Engineer: The target is archaeal large ribosomal subunit protein uL13.

Target sequence: MMIIDADGLILGRLASFAAKQALNGEDVIIVNCEKTVVSGSFDNVISKYKRLFDMGHPRYGPFWHRKPDLFVRRIIRGMLPWKKPRGREAFKKIKCYVGFPEQLKGSNPEKLEHFHASKLLTSKQVSVGRICSELGHNGGIKE

Starting minibinder: MDFNERLDDIFYRFYKVATEGSSNDLEAFKKLYEEAENLLREALKSGEMSREDLIQVLALEQMIKERIDEVEEERRN

Structure prediction before any mutation:
């Protein structure tokens, strides 16, 4: 079992690592999923396609009330060989959480410093929490 | 080809390149980026992909772009 603190980690690197560990039979728990980051160029893409989505059905549809953990988990799913049983079994080993769940207190999460955005990225960053808020059309939905 | 099948194919091929690395990683990433951009544009025009799946295409495209930028930075020394 491996527990990863996603705070400040680059989404693509975190997700591919988690997928690889799960395919090797390791249970992977990811905490602080909302604090995972993507480069700032994603802001431009989000803004462009948000207008296209909003002009269709801006107020209707179930959106993102627990989305940062689901968002990260679904990215990892995409990196698994989903047409095969081993991909589906690996996906069952992935658990994602917003924040740090109480039952994991006292654990020592992996830091994965070489995936940290501060080392190699531009100053522009967007958190998964921000992305989920912008794309989710939460329109005042809290719970 | 089904849009979701194209998404799954690009996604898993990206994973393989990202985790199994080779001397041609940059060209492979650039090809996958072009495929993801084409998928996004076609899916938006058709309206046939769900919103959630379109968000996955956006995320995949950005993740590939980040890897391209990183490899190009590494090659500059």
């Amino acid at each position: 079992m491996m527990i990863i603190d996603a705070d400040g980690l680059i989404l693509g690197r975190l997700a591919s690592f988690a997928a690889k560990q799960a395919l090797n039979g390791e249970d992977v728990i990811i905490v602080n999923c909302e604090k995972t980051v993507v480069s700032g160029s994603f802001d431009n893409v989000i803004s462009k396609y948000k207008r296209l989505f909003d002009m269709g059905h801006p107020r209707y549809g179930p959106f993102w009330h627990r989305k940062p953990d689901l968002f990260v988990r679904r990215i990892i799913r995409g990196m698994l060989p989903w047409k095969k049983p081993r991909g589906r079994e690996a996906f069952k080993k992935i658990k994602c959480y917003v924040g740090f769940p109480e039952q994991l207190k006292g654990s020592n999460p992996e830091k994965l410093e070489h995936f940290h955005a501060s080392k190699l990225l531009t100053s522009k960053q967007v958190s998964v929490g921000r992305i989920c808020s912008e794309l989710g059309h939460n329109g005042g939905i809290k719970e | 080809m089904d849009f979701n099948e194209r998404l799954d194919d690009i996604f898993y091929r990206f994973y393989k390149v990202a985790t199994e690395g080779s001397s041609n990683d940059l060209e492979a990433f650039k090809k996958l980026y072009e495929e993801a951009e084409n998928l996004l544009r076609e899916a938006l025009k058709s309206g046939e992909m769900s919103r959630e799946d379109l968000i996955q295409v956006l995320a995949l495209e950005q993740m590939i772009k980040e890897r391209i930028d990183e490899v190009e930075e590494e090659r500059r020394n």

Analyst: Every structure and change in binding here is a computed prediction, unconfirmed by measurement.

Engineer: The first mutant pairs Y15I with R51Y. Binder Tyr15, in helix 1, lies against target Ser16, Ala19, Lys20, Leu23 and Met79. Binder Arg51, in helix 3, touches target Phe53 and Phe63 and hydrogen-bonds to His137 and the Leu135 backbone. Is binding stronger or weaker?

Analyst: Predicted far weaker, so the starting design remains the incumbent. No reliable pose emerges, and neither substitution can be blamed alone.

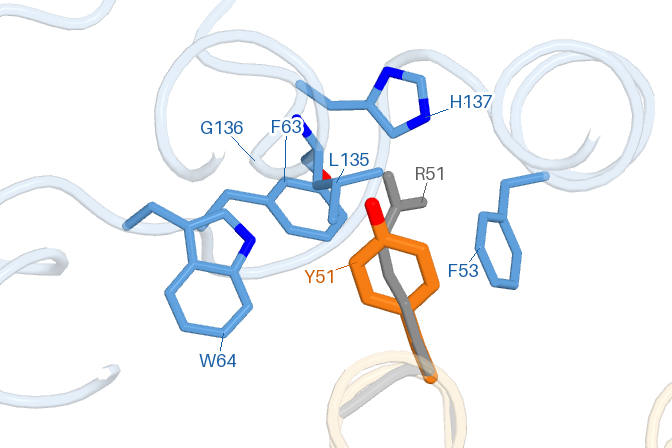
R51Y laid onto the earlier pose near target Phe53, Phe63 and His137, with the old side chain gray, the new orange and target residues blue. These views use one predicted model apiece and draw its polar contacts as dashes; a bond that most other predictions lack is treated as absent in the text.

Engineer: Binder Gln56, in helix 3, rests against target Arg74. Is Q56F a good or bad idea?

Analyst: Bad here; predicted binding drops sharply. The mutant has no dependable placement, so contacts cannot explain why.

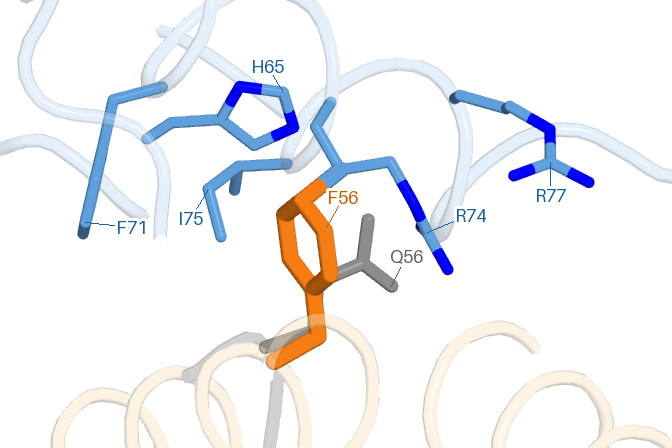
Q56F near target Phe71, Arg74 and Ile75.

Engineer: Binder Phe11, in helix 1, covers target Ile75, Gly78 and Met79. In what direction, if any, would F11M move binding?

Analyst: Downward, in the prediction. Methionine keeps only Gly78, the pose shifts, and binder Ile55 loses target Phe71 and Leu135. The ring may seat this patch better than a flexible chain does.

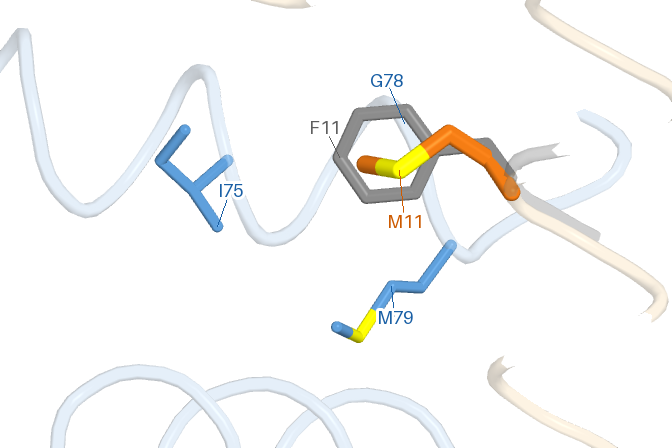
F11M beside target Ile75, Gly78 and Met79.

Engineer: Binder Arg67, in helix 3, touches target Arg13 despite their like charges. Is R67G predicted to be the better binder?

Analyst: No, predicted far worse, with no trustworthy pose. Glycine removes the repulsion, but also the packing surface, and may loosen the helix.

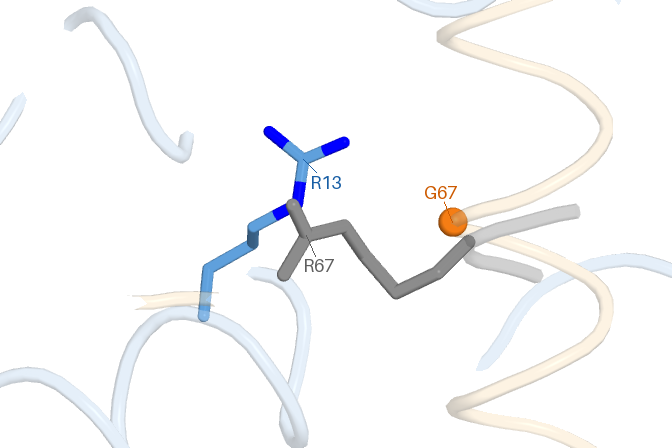
R67G beside target Arg13.

Engineer: L54M and E61I both fall in binder helix 3. Leu54 touches target Phe53, while Glu61 has no lasting partner. Which binds more tightly, mutant or incumbent?

Analyst: The incumbent, as modelled. The mutant sits differently, and neither new residue holds a target contact. Losing the Phe53 contact may matter, but the substitutions are not separated.

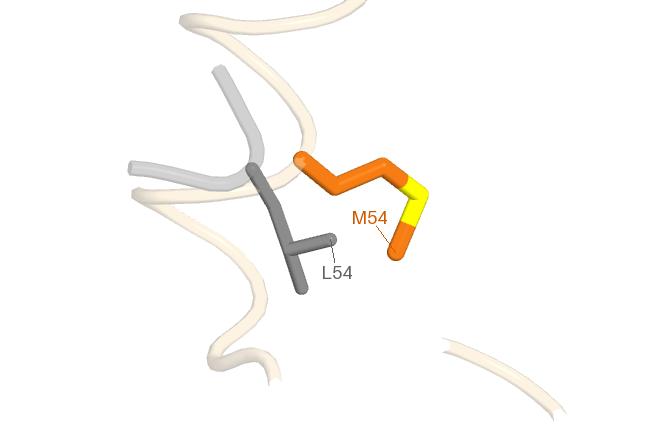
L54M, with the old binder laid onto the new pose.

Engineer: F14V comes with L54F. Binder Phe14, in helix 1, meets target Met79, and binder Leu54 meets target Phe53. Stronger or weaker?

Analyst: Predicted much weaker, without a credible pose. Valine could leave a gap, or phenylalanine could crowd the interface, but both are guesses.

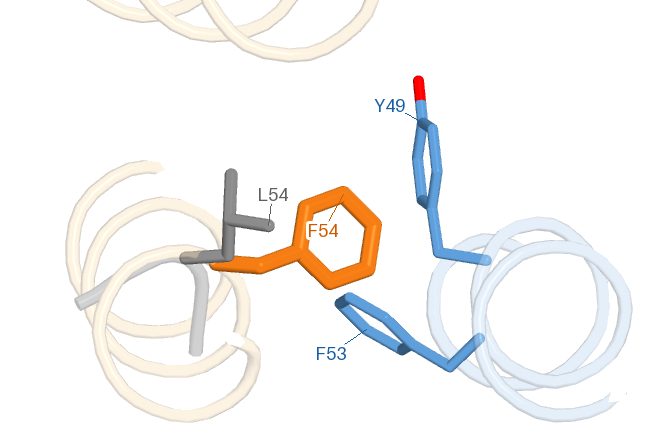
L54F laid onto the earlier pose, near target Tyr49 and Phe53.

Engineer: Binder Glu73, late in helix 3, makes no consistent target contact. Is E73Y a good or bad idea?

Analyst: Good; predicted affinity rises, and this mutant becomes the incumbent. Tyrosine reaches Leu121 in a target loop, plausibly extending the nonpolar interface. Other contacts rearrange too, with binder Leu44 gaining target Met55.

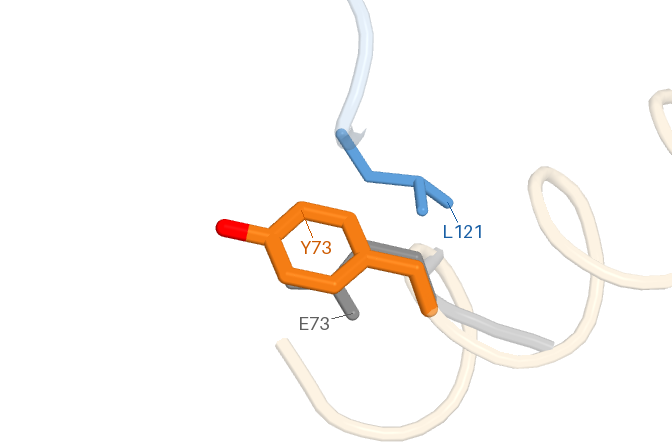
E73Y beside target Leu121.

Engineer: Binder Gln62, in helix 3, now touches and hydrogen-bonds to target Tyr49. Which way would Q62H move binding?

Analyst: Upward, by prediction, so Q62H joins E73Y in the incumbent. Histidine lies against target Val38 and hydrogen-bonds to Ser39, including its backbone. A compact polar ring seems well matched to this strand.

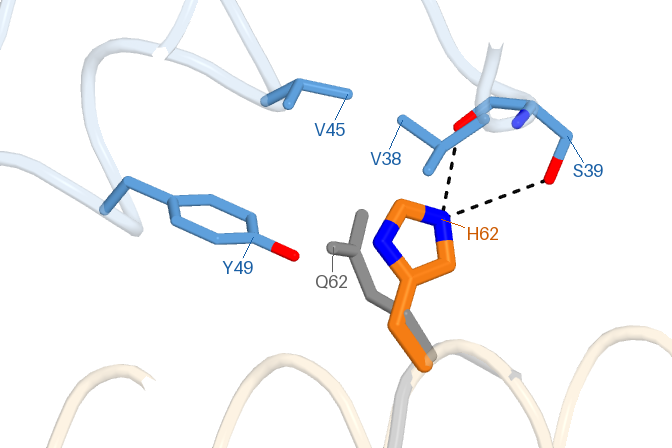
Q62H among target Val38, Ser39, Val45 and Tyr49.

Engineer: Binder Glu52, early in helix 3, leans on target Trp64. Is E52V predicted to bind better?

Analyst: No, predicted comparable, and it is not kept. Valine also touches Trp64, suggesting that this contact needs no charge.

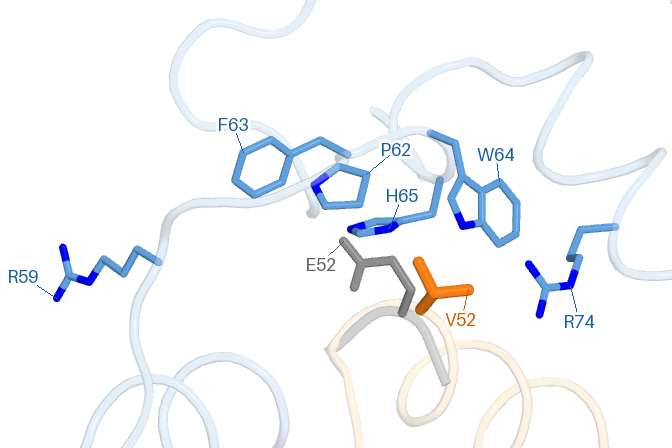
E52V near target Arg59, Phe63 and Trp64.

Engineer: Binder Asp8, in helix 1, only grazes target Gly78. Which binds more tightly, D8Y or the incumbent?

Analyst: Neither; the predictions look equivalent, so Asp8 stays. Tyrosine hydrogen-bonds to target Arg77, perhaps merely replacing bonds to water.

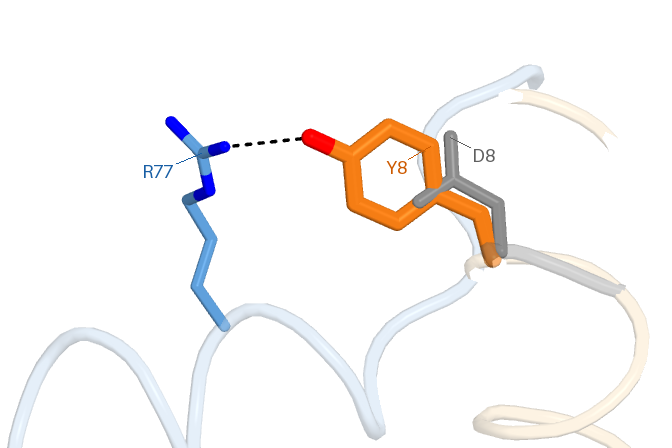
D8Y beside target Arg77.

Engineer: Now take H62Y with E66S, in helix 3. Binder His62 and Glu66 both hydrogen-bond to target Ser39, and the histidine touches Val38. Stronger or weaker?

Analyst: Predicted far weaker. Tyrosine turns to target Val45, Lys48 and the Asn44 backbone, while serine just brushes Ile10 and Ser39. Losing the Ser39 hydrogen bonds is the likely cost, though each substitution's share is unknown.

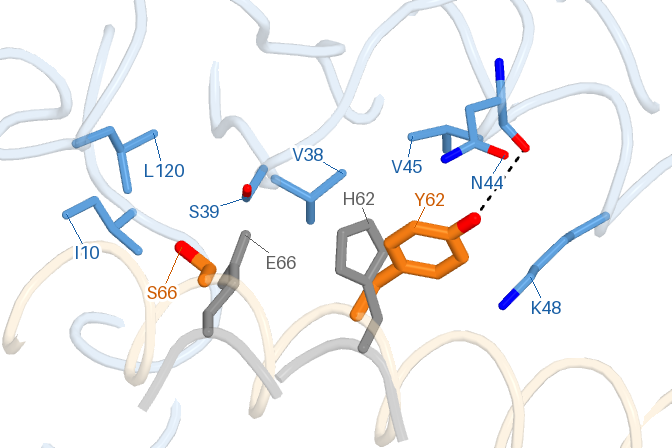
H62Y and E66S near target Val38, Ser39, Asn44, Val45 and Lys48.

Engineer: Binder Thr19, in helix 1, sits against target Ser16. T19D: good idea or bad?

Analyst: Bad; computed binding drops. Aspartate forms a salt bridge with target Lys20 but leaves Ser16. The bridge may not repay the cost of drawing water away from the charges.

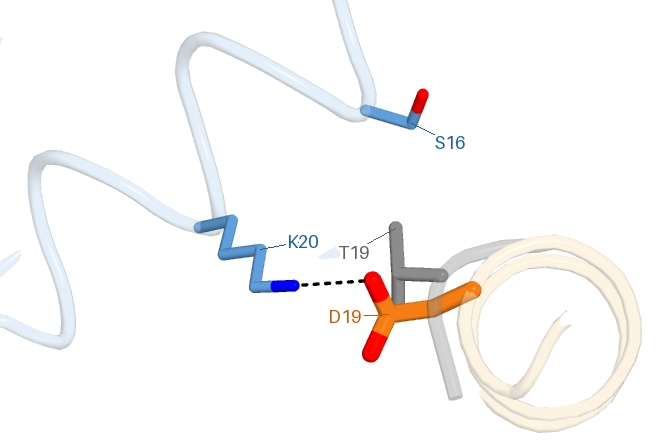
T19D beside target Ser16 and Lys20.

Engineer: Binder Tyr15 still spans target Ser16, Ala19, Lys20, Leu23 and Met79. Where would Y15P take binding?

Analyst: Steeply downward, as modelled. Proline retains only Met79, and binder Thr19 loses target Ser16. Lacking a backbone amide hydrogen, proline probably distorts helix 1.

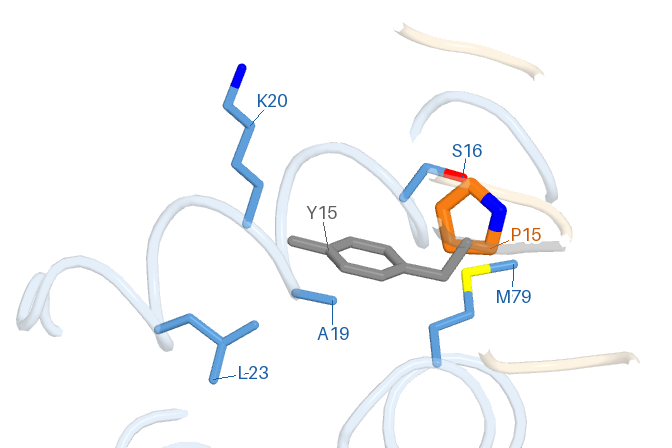
Y15P near target Ser16, Lys20, Leu23 and Met79.

Engineer: Y15G with Q56F replaces that same tyrosine and binder Gln56, which touches target Arg74. Is this mutant predicted to be the better binder?

Analyst: Yes, predicted better, and both substitutions enter the incumbent. Glycine scarcely reaches target Ser16 and Met79, but phenylalanine nestles among Trp64, Phe71, Arg74 and Ile75, a largely nonpolar site suited to a ring. Target Arg74 switches its salt bridge from binder Asp53 to Asp8, and binder Tyr12 gains a backbone hydrogen bond with target Gly78.

Q56F alone fares very badly in the starting design, so context matters. Removing the tyrosine may let the binder settle so that its Phe56 fits, but E73Y and Q62H are also present now, and neither new substitution earns the credit alone.

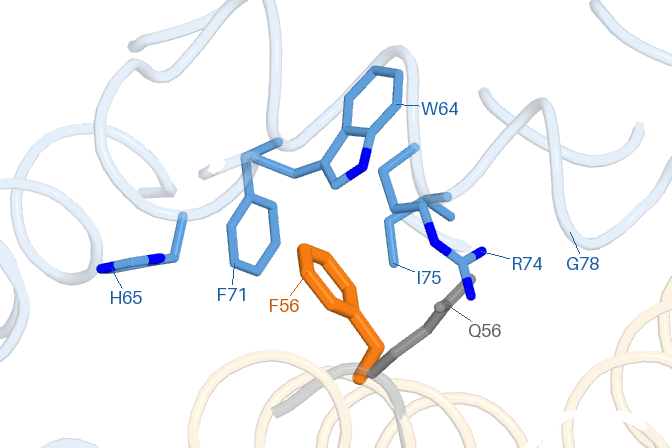
Q56F among target Trp64, Phe71, Arg74 and Ile75.

Engineer: Consider E5T with F11L, in helix 1. Binder Glu5 forms a salt bridge with target Lys83, and binder Phe11 covers target Ile75, Gly78 and Met79. Which binds more tightly, mutant or incumbent?

Analyst: The incumbent is expected to. Threonine hydrogen-bonds to Lys83 and leucine keeps the ring's partners, but binder Met63 loses target Met79. The lost charge pair, the smaller side chain or both could be responsible.

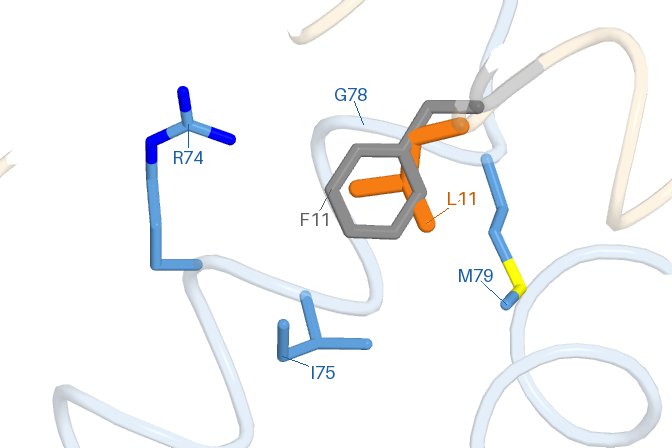
F11L beside target Ile75, Gly78 and Met79.

Engineer: Binder Thr19 now touches target Ser16 and Lys20. Is T19K stronger or weaker?

Analyst: Predicted weaker. Lysine keeps both partners, so contacts alone do not explain it. Repulsion from Lys20 is possible, though aspartate's result suggests that either charge is unwelcome.

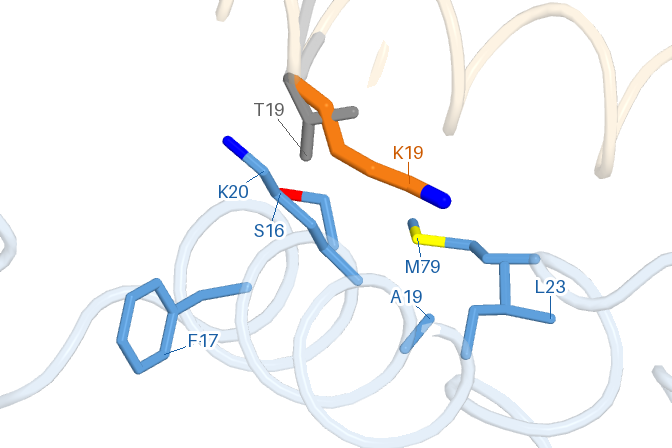
T19K near target Ser16 and Lys20.

Engineer: Which design is best overall?

Analyst: The one carrying Y15G, Q56F, Q62H and E73Y. It is predicted to bind far better than the start, with a confidently modelled interface.

Final sequence: MDFNERLDDIFYRFGKVATEGSSNDLEAFKKLYEEAENLLREALKSGEMSREDLIFVLALEHMIKERIDEVEYERRN

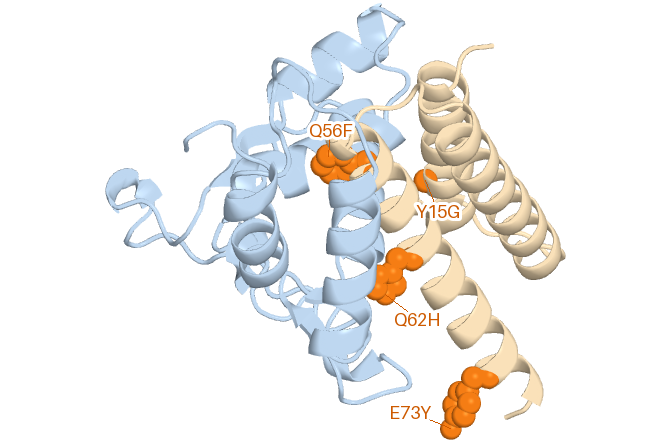
The final complex, with the target pale blue, the binder pale orange and side chains that differ from the start as orange spheres.

Engineer: What does this target want from a binder?

Analyst: The predictions favor a nonpolar center: binder Phe11 and Met63 over target Ile75 and Met79, and binder Phe56, accompanied by Gly15, against target Trp64 and Phe71. Around it, they favor hydrogen bonds from binder His62 and Glu66 to target Ser39, binder Tyr73 on target Leu121, and a small, neutral threonine at binder position 19.

They disfavor proline at binder position 15, glycine at 67, charge at 19, and giving up the ring at 11. Replacing binder Leu54 also fares poorly, though it appears only in paired substitutions. An added polar contact need not improve predicted binding, and a substitution that fails alone may still suit a different background.